A binder for this site on the YCII-related domain-containing protein faced a mixed chemical problem: the strands and loops expose aromatic rings, prolines and leucines among polar and charged groups, and covering the former risks stripping water from the latter. All the effects described here were computed by evaluating the interfaces of predicted structures, and none was measured.

Target sequence: METLYVVQSFHEVDGAVLPEKPVLHGMEEFARQRGEQLATQCEGVLVYAQGADTDRGEYSDPVILAKYGRVPDLQQQSLCDCF

Starting nanobody sequence: QVQLVESGGGLVQPGGSLRLSCAASGFGSLGLIVLGMGWFRQAPGQGLEAVAAILIAFGSTYYADSVKGRFTISRDNSKNTLYLQMNSLRAEDTAVYYCAAFAADLDGDWGAGDYWGQGTLVTVSS

Folding the sequences together gives this model.
Amino acid sequence: METLYVVQSFHEVDGAVLPEKPVLHGMEEFARQRGEQLATQCEGVLVYAQGADTDRGEYSDPVILAKYGRVPDLQQQSLCDCF
Amino acid sequence: QVQLVESGGGLVQPGGSLRLSCAASGFGSLGLIVLGMGWFRQAPGQGLEAVAAILIAFGSTYYADSVKGRFTISRDNSKNTLYLQMNSLRAEDTAVYYCAAFAADLDGDWGAGDYWGQGTLVTVSS
């Protein structure tokens, strides 16, 4: 199980807020720093941690570390419990 | 080897519906972790336009305003298949539709790579 630190930015296109290509970091502090930097440049930024098991292709529930600006639709059920 | 294979395109009348599928394979065996997937389109002579996206970690979905309320993105986690249900199609929806995935390489430089299918043509015409 590896822990990924993901910086997900969002941009506005014709009135809609859409996610961009995410940036990955191996350490939490670098992800937080990158998120703060991007927050001045993007419509929204989400920084989160996620465990991943590459052998099984399984993901843990994400842990939100920081949010900046407009980050829509985050109150969702985890990926690994689909019903 | 990573593959994204689109299907479900074709000719449809205005007001009609199509469902696009994207079969994704090869990510797990290469140590790649999919972070997001989406649909993009390109009409003749136009640039690439984002249509819809899903964030894998949260299951949240996002749509361009031009398709909101008409198109629905969804994913079957067990089959690693992405779908785009397209309803109330209009002539301006005519384009080549591409499936894309954004994945992390745990063994490399920790950058996210982008992966693209070859596209499937949707034509909306009487």

Numbering runs sequentially along each chain rather than by an antibody scheme. Each mutant was made from, and compared with, the baseline, meaning the best design so far.

The first mutant combined p.Gly31His, p.Ser60His and p.Asp114Glu, one in each of the binding loops CDR1, CDR2 and CDR3. Gly31 had grazed target Thr54, Ser60 had grazed target Asp73 and Gln76, and Asp114 had formed a salt bridge with target Lys21. Predicted affinity fell. His31 only brushed Thr54 and Asp55, His60 rested against Asp73, and Glu114 lay along Lys21 and kept the bridge. These contacts did not explain the decline.

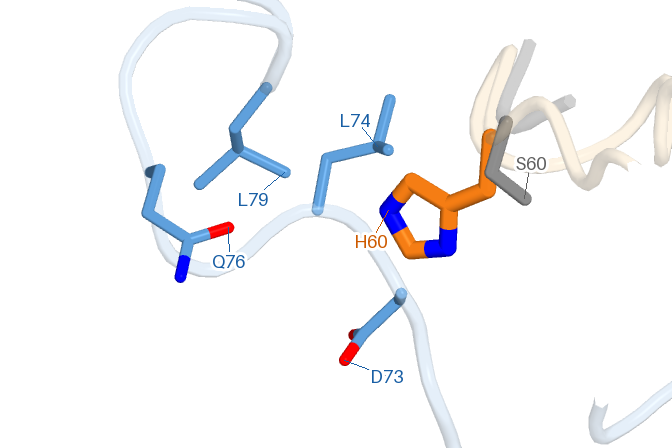
Binder p.Ser60His is shown near target Asp73, Leu74 and Gln76, with the old side chain gray, the new one orange and target residues blue. In every panel, a dashed line is a polar contact in that particular model; a bond that most other predictions lack is treated as absent in the text.

In CDR2, p.Ala57Ile enlarged an alanine that sat against target Tyr48 and Pro62. The mutant scored far below the baseline and could not be placed reliably on the target. The space that held a methyl group may have been too tight for a branched side chain.

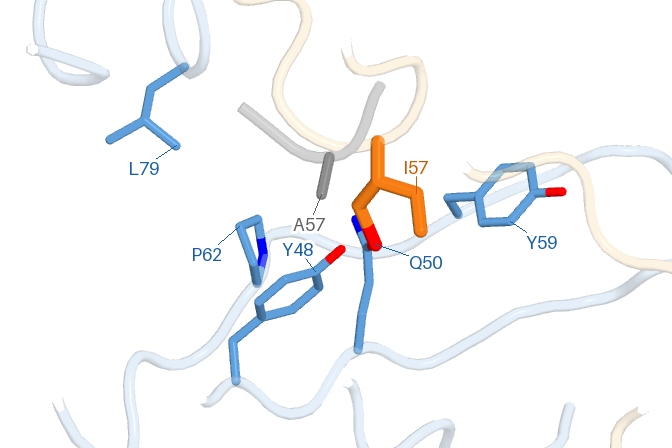
Binder p.Ala57Ile is shown with target Tyr48, Gln50, Tyr59 and Pro62.

Next, p.Gly28Glu and p.Phe102Arg put charges where a CDR1 glycine had skimmed target Thr54 and a CDR3 ring had leaned on target Lys21. Predicted affinity decreased sharply, and no dependable binding geometry emerged. Arginine might have repelled the lysine, although the glutamate could also have been responsible.

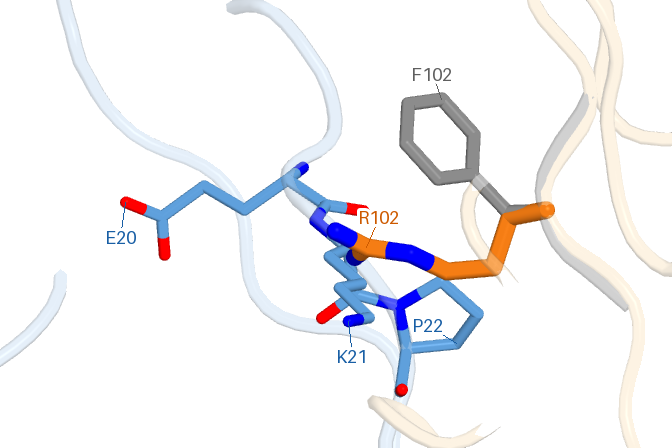
Binder p.Phe102Arg is overlaid on the earlier design's pose, beside target Glu20, Lys21 and Pro22.

The CDR3 pair p.Phe102Tyr and p.Asp114Glu altered both the ring touching target Lys21 and the acid paired with it. Predicted affinity rose, and this mutant became the baseline. Tyr102 reached target Pro22 as well as Lys21, while Glu114 added packing to the salt bridge. Fuller enclosure of the lysine may have helped, but neither mutation could be credited alone.

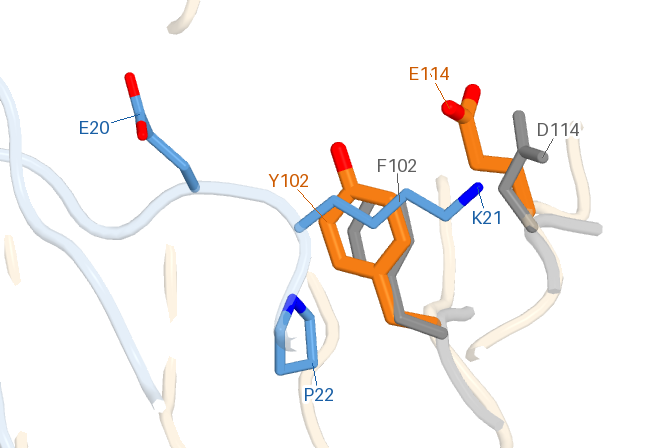
Binder p.Phe102Tyr and p.Asp114Glu appear with target Glu20, Lys21 and Pro22.

Nearby in CDR3, p.Ala112Val changed a residue that touched target Lys21 and Pro22 and made a backbone hydrogen bond to the lysine. It was predicted to be advantageous and was carried forward. Valine kept those interactions, while binder Leu35 lost contact with target Leu24. Because valine favors an extended backbone, it may have steadied the hydrogen-bonded segment.

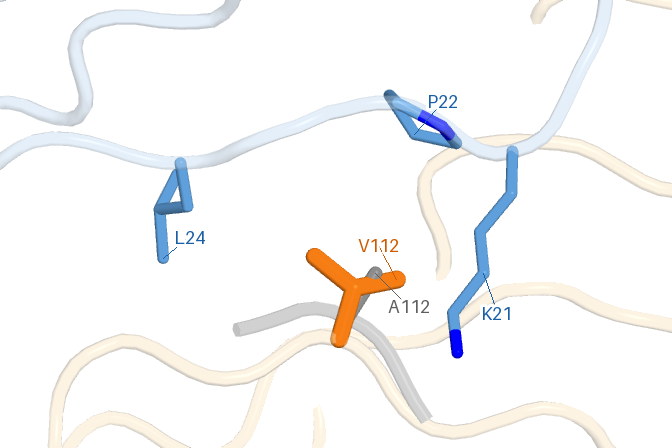
Binder p.Ala112Val is drawn with target Lys21, Pro22 and Leu24.

The mutations p.Leu35Trp in CDR1 and p.Phe58Tyr in CDR2 came together. Leu35 had touched target Pro22, and Phe58 had nestled among target Leu46, Tyr48, Pro62, Ile64 and Leu74. Predicted affinity fell steeply, leaving no trustworthy model of the complex. Either a hydroxyl in that nonpolar pocket or the bulk of tryptophan could have been the cause.

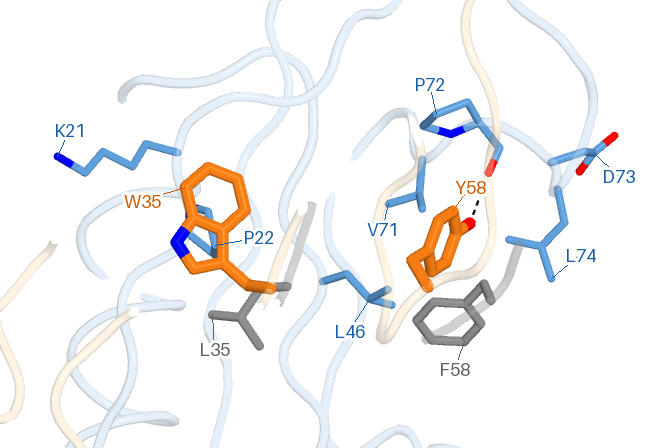
Binder p.Phe58Tyr and p.Leu35Trp are shown with target residues including Pro22, Leu46 and Leu74.

Another mutant joined p.Tyr62Gly in CDR2 with p.Tyr102Phe in CDR3. Tyr62 had covered target Phe10, Pro19 and Pro72, and Tyr102 had met target Lys21 and Pro22. The combination was predicted to be severely damaging. Phe102 kept the same partners, but Gly62 merely grazed target Val17 and Leu18. Losing the ring at 62 probably uncovered a hydrophobic patch, and new contacts from binder Leu55 to target Phe10 and from binder Ser60 to the target's Asp73 backbone did not compensate.

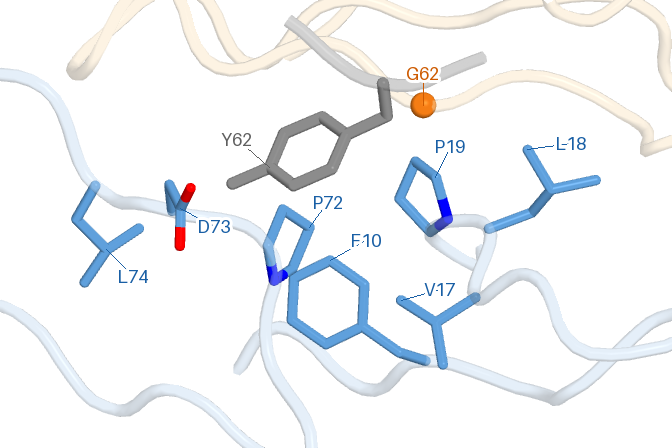
Binder p.Tyr62Gly appears among target Phe10, Val17, Leu18, Pro19 and Pro72.

With p.Glu114Tyr, a neutral ring replaced the CDR3 acid, which in this baseline's model only brushed target Lys21. Predicted affinity decreased greatly. Tyr114 lay against the lysine, and binder Trp110 lost contact with target Leu24. A negative charge near Lys21 seemed to matter even without a steady salt bridge.

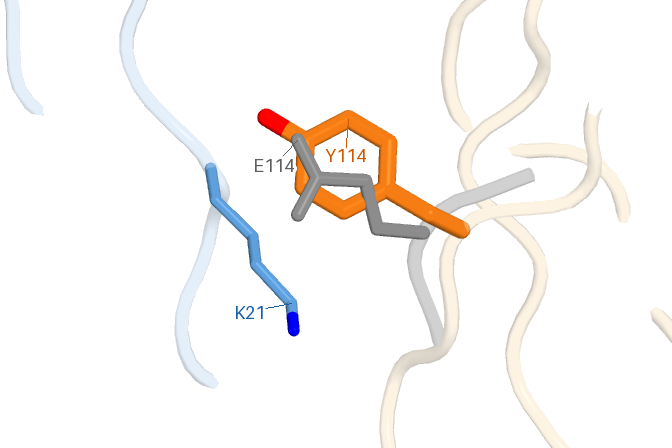
Binder p.Glu114Tyr is shown beside target Lys21.

In CDR1, p.Gly28Ser and p.Leu30Ser replaced a glycine that skimmed target Thr54 and a leucine with no consistent partner. The mutant scored about level with the baseline and was not adopted. Ser28 still skimmed Thr54 and Ser30 stayed unengaged, although binder Ile33 lost contact with target Leu4. Such peripheral positions plausibly had room for small polar groups.

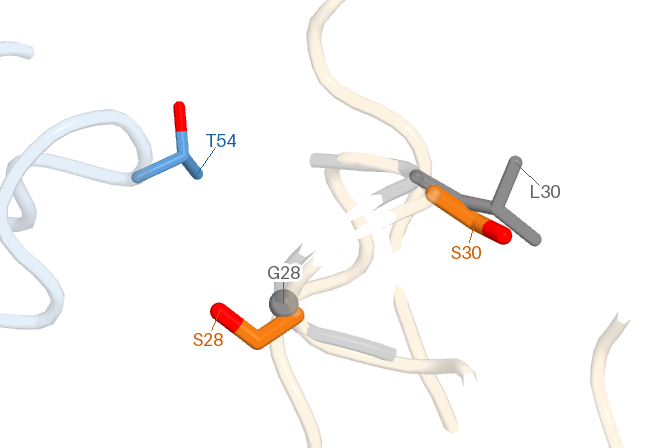
Binder p.Gly28Ser and p.Leu30Ser are drawn with target Thr54.

Then p.Tyr102Phe was tested alone, removing the hydroxyl from the ring against target Lys21 and Pro22. Predicted affinity hardly moved, and the baseline kept tyrosine. Phe102 still touched Lys21, so the hydroxyl appeared dispensable here. This also pointed to p.Tyr62Gly as the source of the earlier pair's large predicted loss.

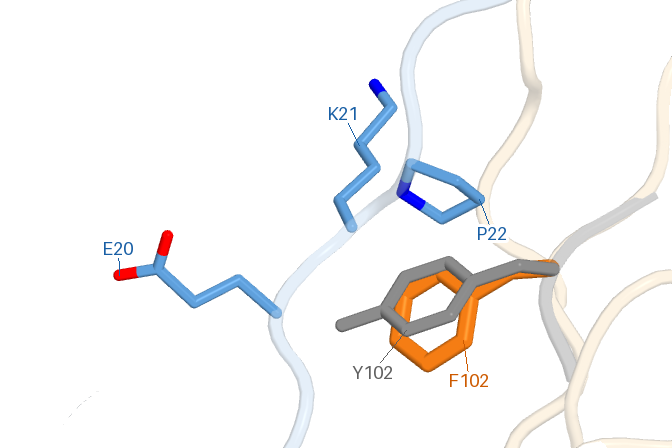
Binder p.Tyr102Phe appears with target Glu20, Lys21 and Pro22.

The mutation p.Leu32Ile moved the branch point of a CDR1 side chain that had no stable contact with the target. This mutant scored above the baseline and replaced it. Ile32 likewise found no partner. Elsewhere, binder Leu55 gained target Phe10, while binder Ile33 and Leu106 lost target Thr54 and Glu2, respectively. An indirect effect on loop shape was possible, but the contacts gave no clear reason.

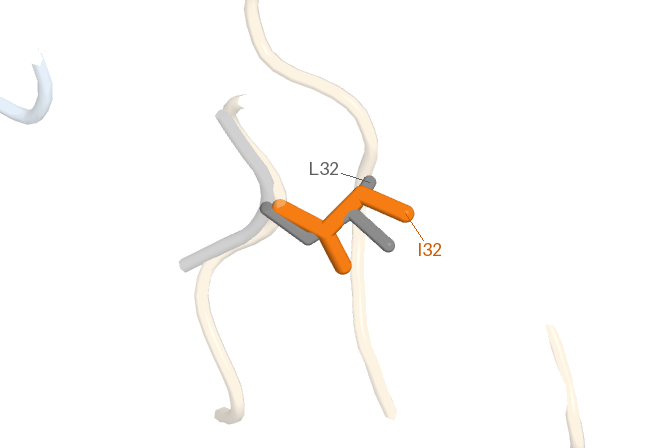
Binder p.Leu32Ile is shown with no target residue near enough to draw.

The next mutant carried p.Ile33Arg and p.Gly36Tyr in CDR1 with p.Glu114Asp in CDR3. Ile33 had touched target Leu4 and Tyr59, Gly36 had lacked a regular partner, and Glu114 had rested on target Lys21. Predicted affinity increased, and all three mutations entered the baseline. Arg33 gave up Leu4 but kept Tyr59 and hydrogen-bonded to target Gln50, Tyr36 settled on target Pro19, and Asp114 formed a salt bridge with Lys21. Any of these could have contributed, since polar partners offset the cost of leaving water and aromatic rings pair well with proline.

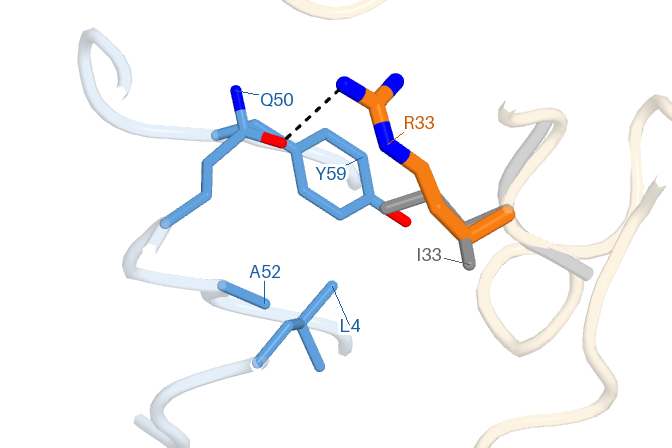
Binder p.Ile33Arg is drawn with target Leu4, Gln50, Ala52 and Tyr59.

Also in CDR1, p.Leu35Phe enlarged the residue touching target Pro22. It was predicted to be tolerated, with no clear gain, and was not kept. The ring reached target Leu4, Val6 and Leu24 as well as Pro22, but binder Val112 and Asp114 lost packing against target Val23 and Lys21, respectively. Gains in one loop may have cancelled losses in another.

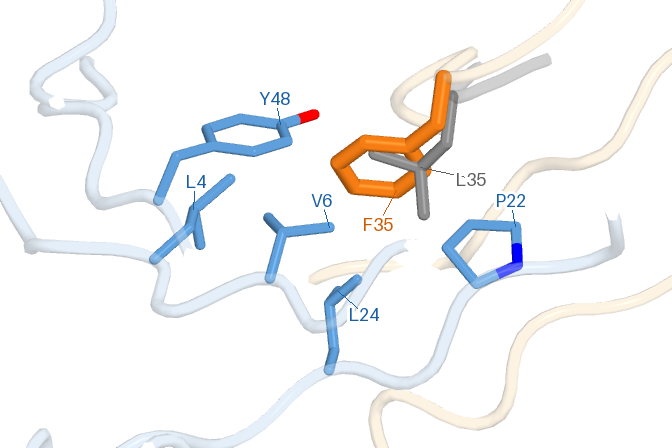
Binder p.Leu35Phe appears among target Leu4, Val6, Pro22 and Leu24.

With p.Tyr36Ala, a methyl group replaced the CDR1 ring lying on target Pro19. A large fall in predicted affinity followed. Ala36 made no lasting contact, and binder Val112 lost target Val23. This single mutation suggested that the baseline relied on Tyr36 covering the proline, although earlier designs had managed with glycine there.

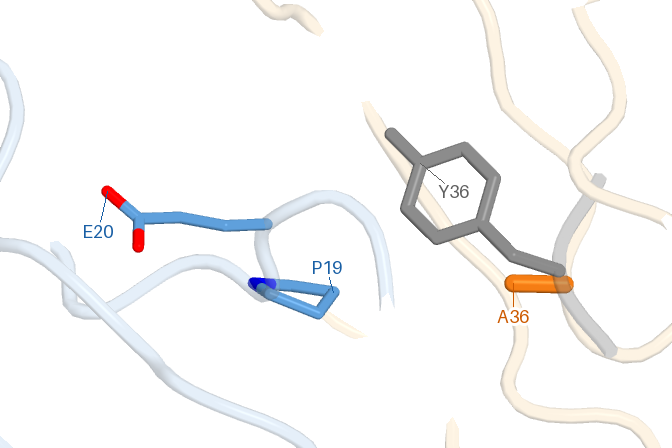
Binder p.Tyr36Ala is shown beside target Pro19 and Glu20.

In CDR2, p.Gly59Met added a side chain where glycine had brushed target Gln77 and Cys80. Predicted affinity was essentially unchanged, so the baseline stood. Met59 lay against target Gln76, a polar loop residue that probably offered little hydrophobic burial.

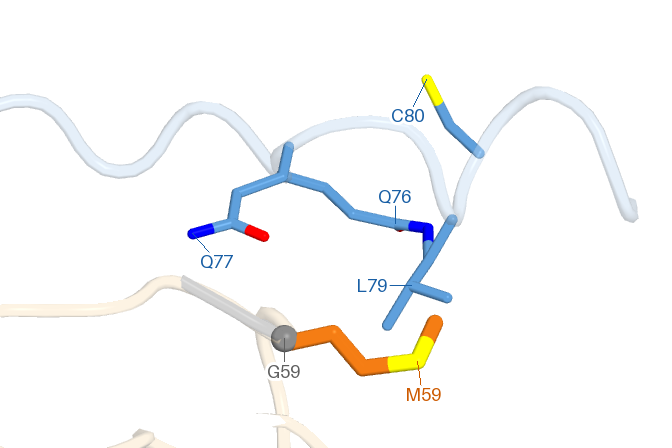
Binder p.Gly59Met is drawn with target Gln76, Gln77, Leu79 and Cys80.

The combination of p.Tyr36Gly, p.Ala53Lys and p.Asp114Tyr spanned the three loops. Tyr36 and Ala53 had both touched target Pro19, and Asp114 had paired with target Lys21. This mutant scored far below the baseline and sat differently on the target. Lys53 formed a salt bridge with target Asp81, both it and Tyr114 packed against target Phe83 and hydrogen-bonded to its backbone, and Gly36 grazed the same residue. Disrupting the hold on Pro19 and Lys21 together probably displaced the binder, and the new bonds did not make up for it.

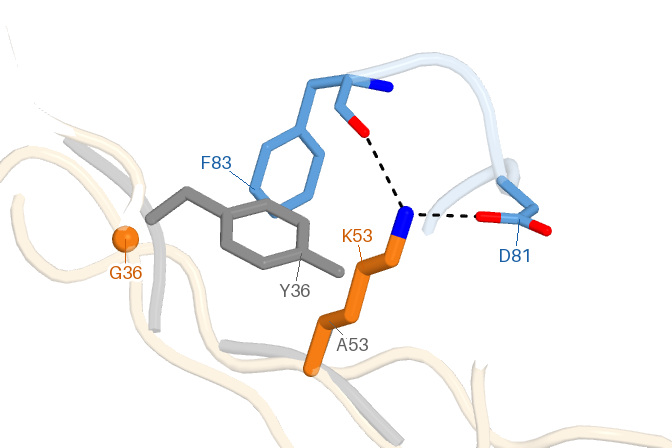
Binder p.Ala53Lys and p.Tyr36Gly appear near target Asp81 and Phe83, with the old binder overlaid on the new pose.

The best design overall carried p.Leu32Ile, p.Ile33Arg, p.Gly36Tyr, p.Phe102Tyr and p.Ala112Val, with position 114 back at its original aspartate. It scored far above the start, and its interface was modelled with confidence.

Final sequence: QVQLVESGGGLVQPGGSLRLSCAASGFGSLGIRVLYMGWFRQAPGQGLEAVAAILIAFGSTYYADSVKGRFTISRDNSKNTLYLQMNSLRAEDTAVYYCAAYAADLDGDWGVGDYWGQGTLVTVSS

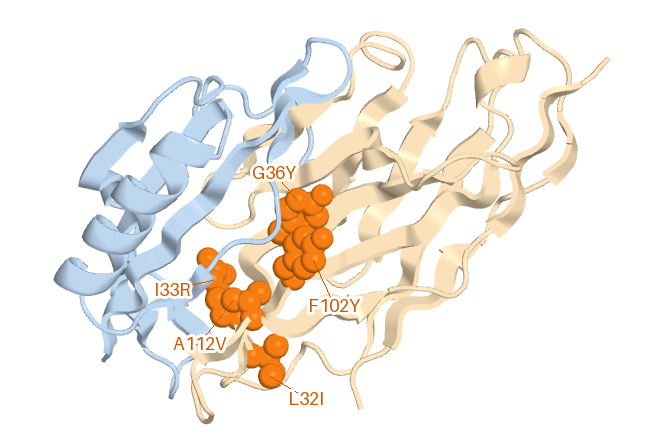
The whole final complex is shown with the target pale blue, the binder pale orange and side chains that differ from the start as orange spheres.

Taken together, the predictions favored aromatic cover around target Pro19, supplied by binder Tyr36 and Tyr62. Around target Lys21 they favored an acid at binder position 114, either tyrosine or phenylalanine at 102, and valine at 112 with its backbone hydrogen bond intact. Binder Phe58 and Trp110 occupied broad, largely nonpolar patches, though neither was mutated alone. Isoleucine was preferred to leucine at 32, and Arg33 offered a hydrogen bond to target Gln50 whose separate value remained untested. Extra contacts from binder positions 35 and 59 brought no predicted gain. The models argued against enlarging binder Ala57 to isoleucine, removing the rings at 36 or 62, and trading the negative charge at 114 for an aromatic side chain.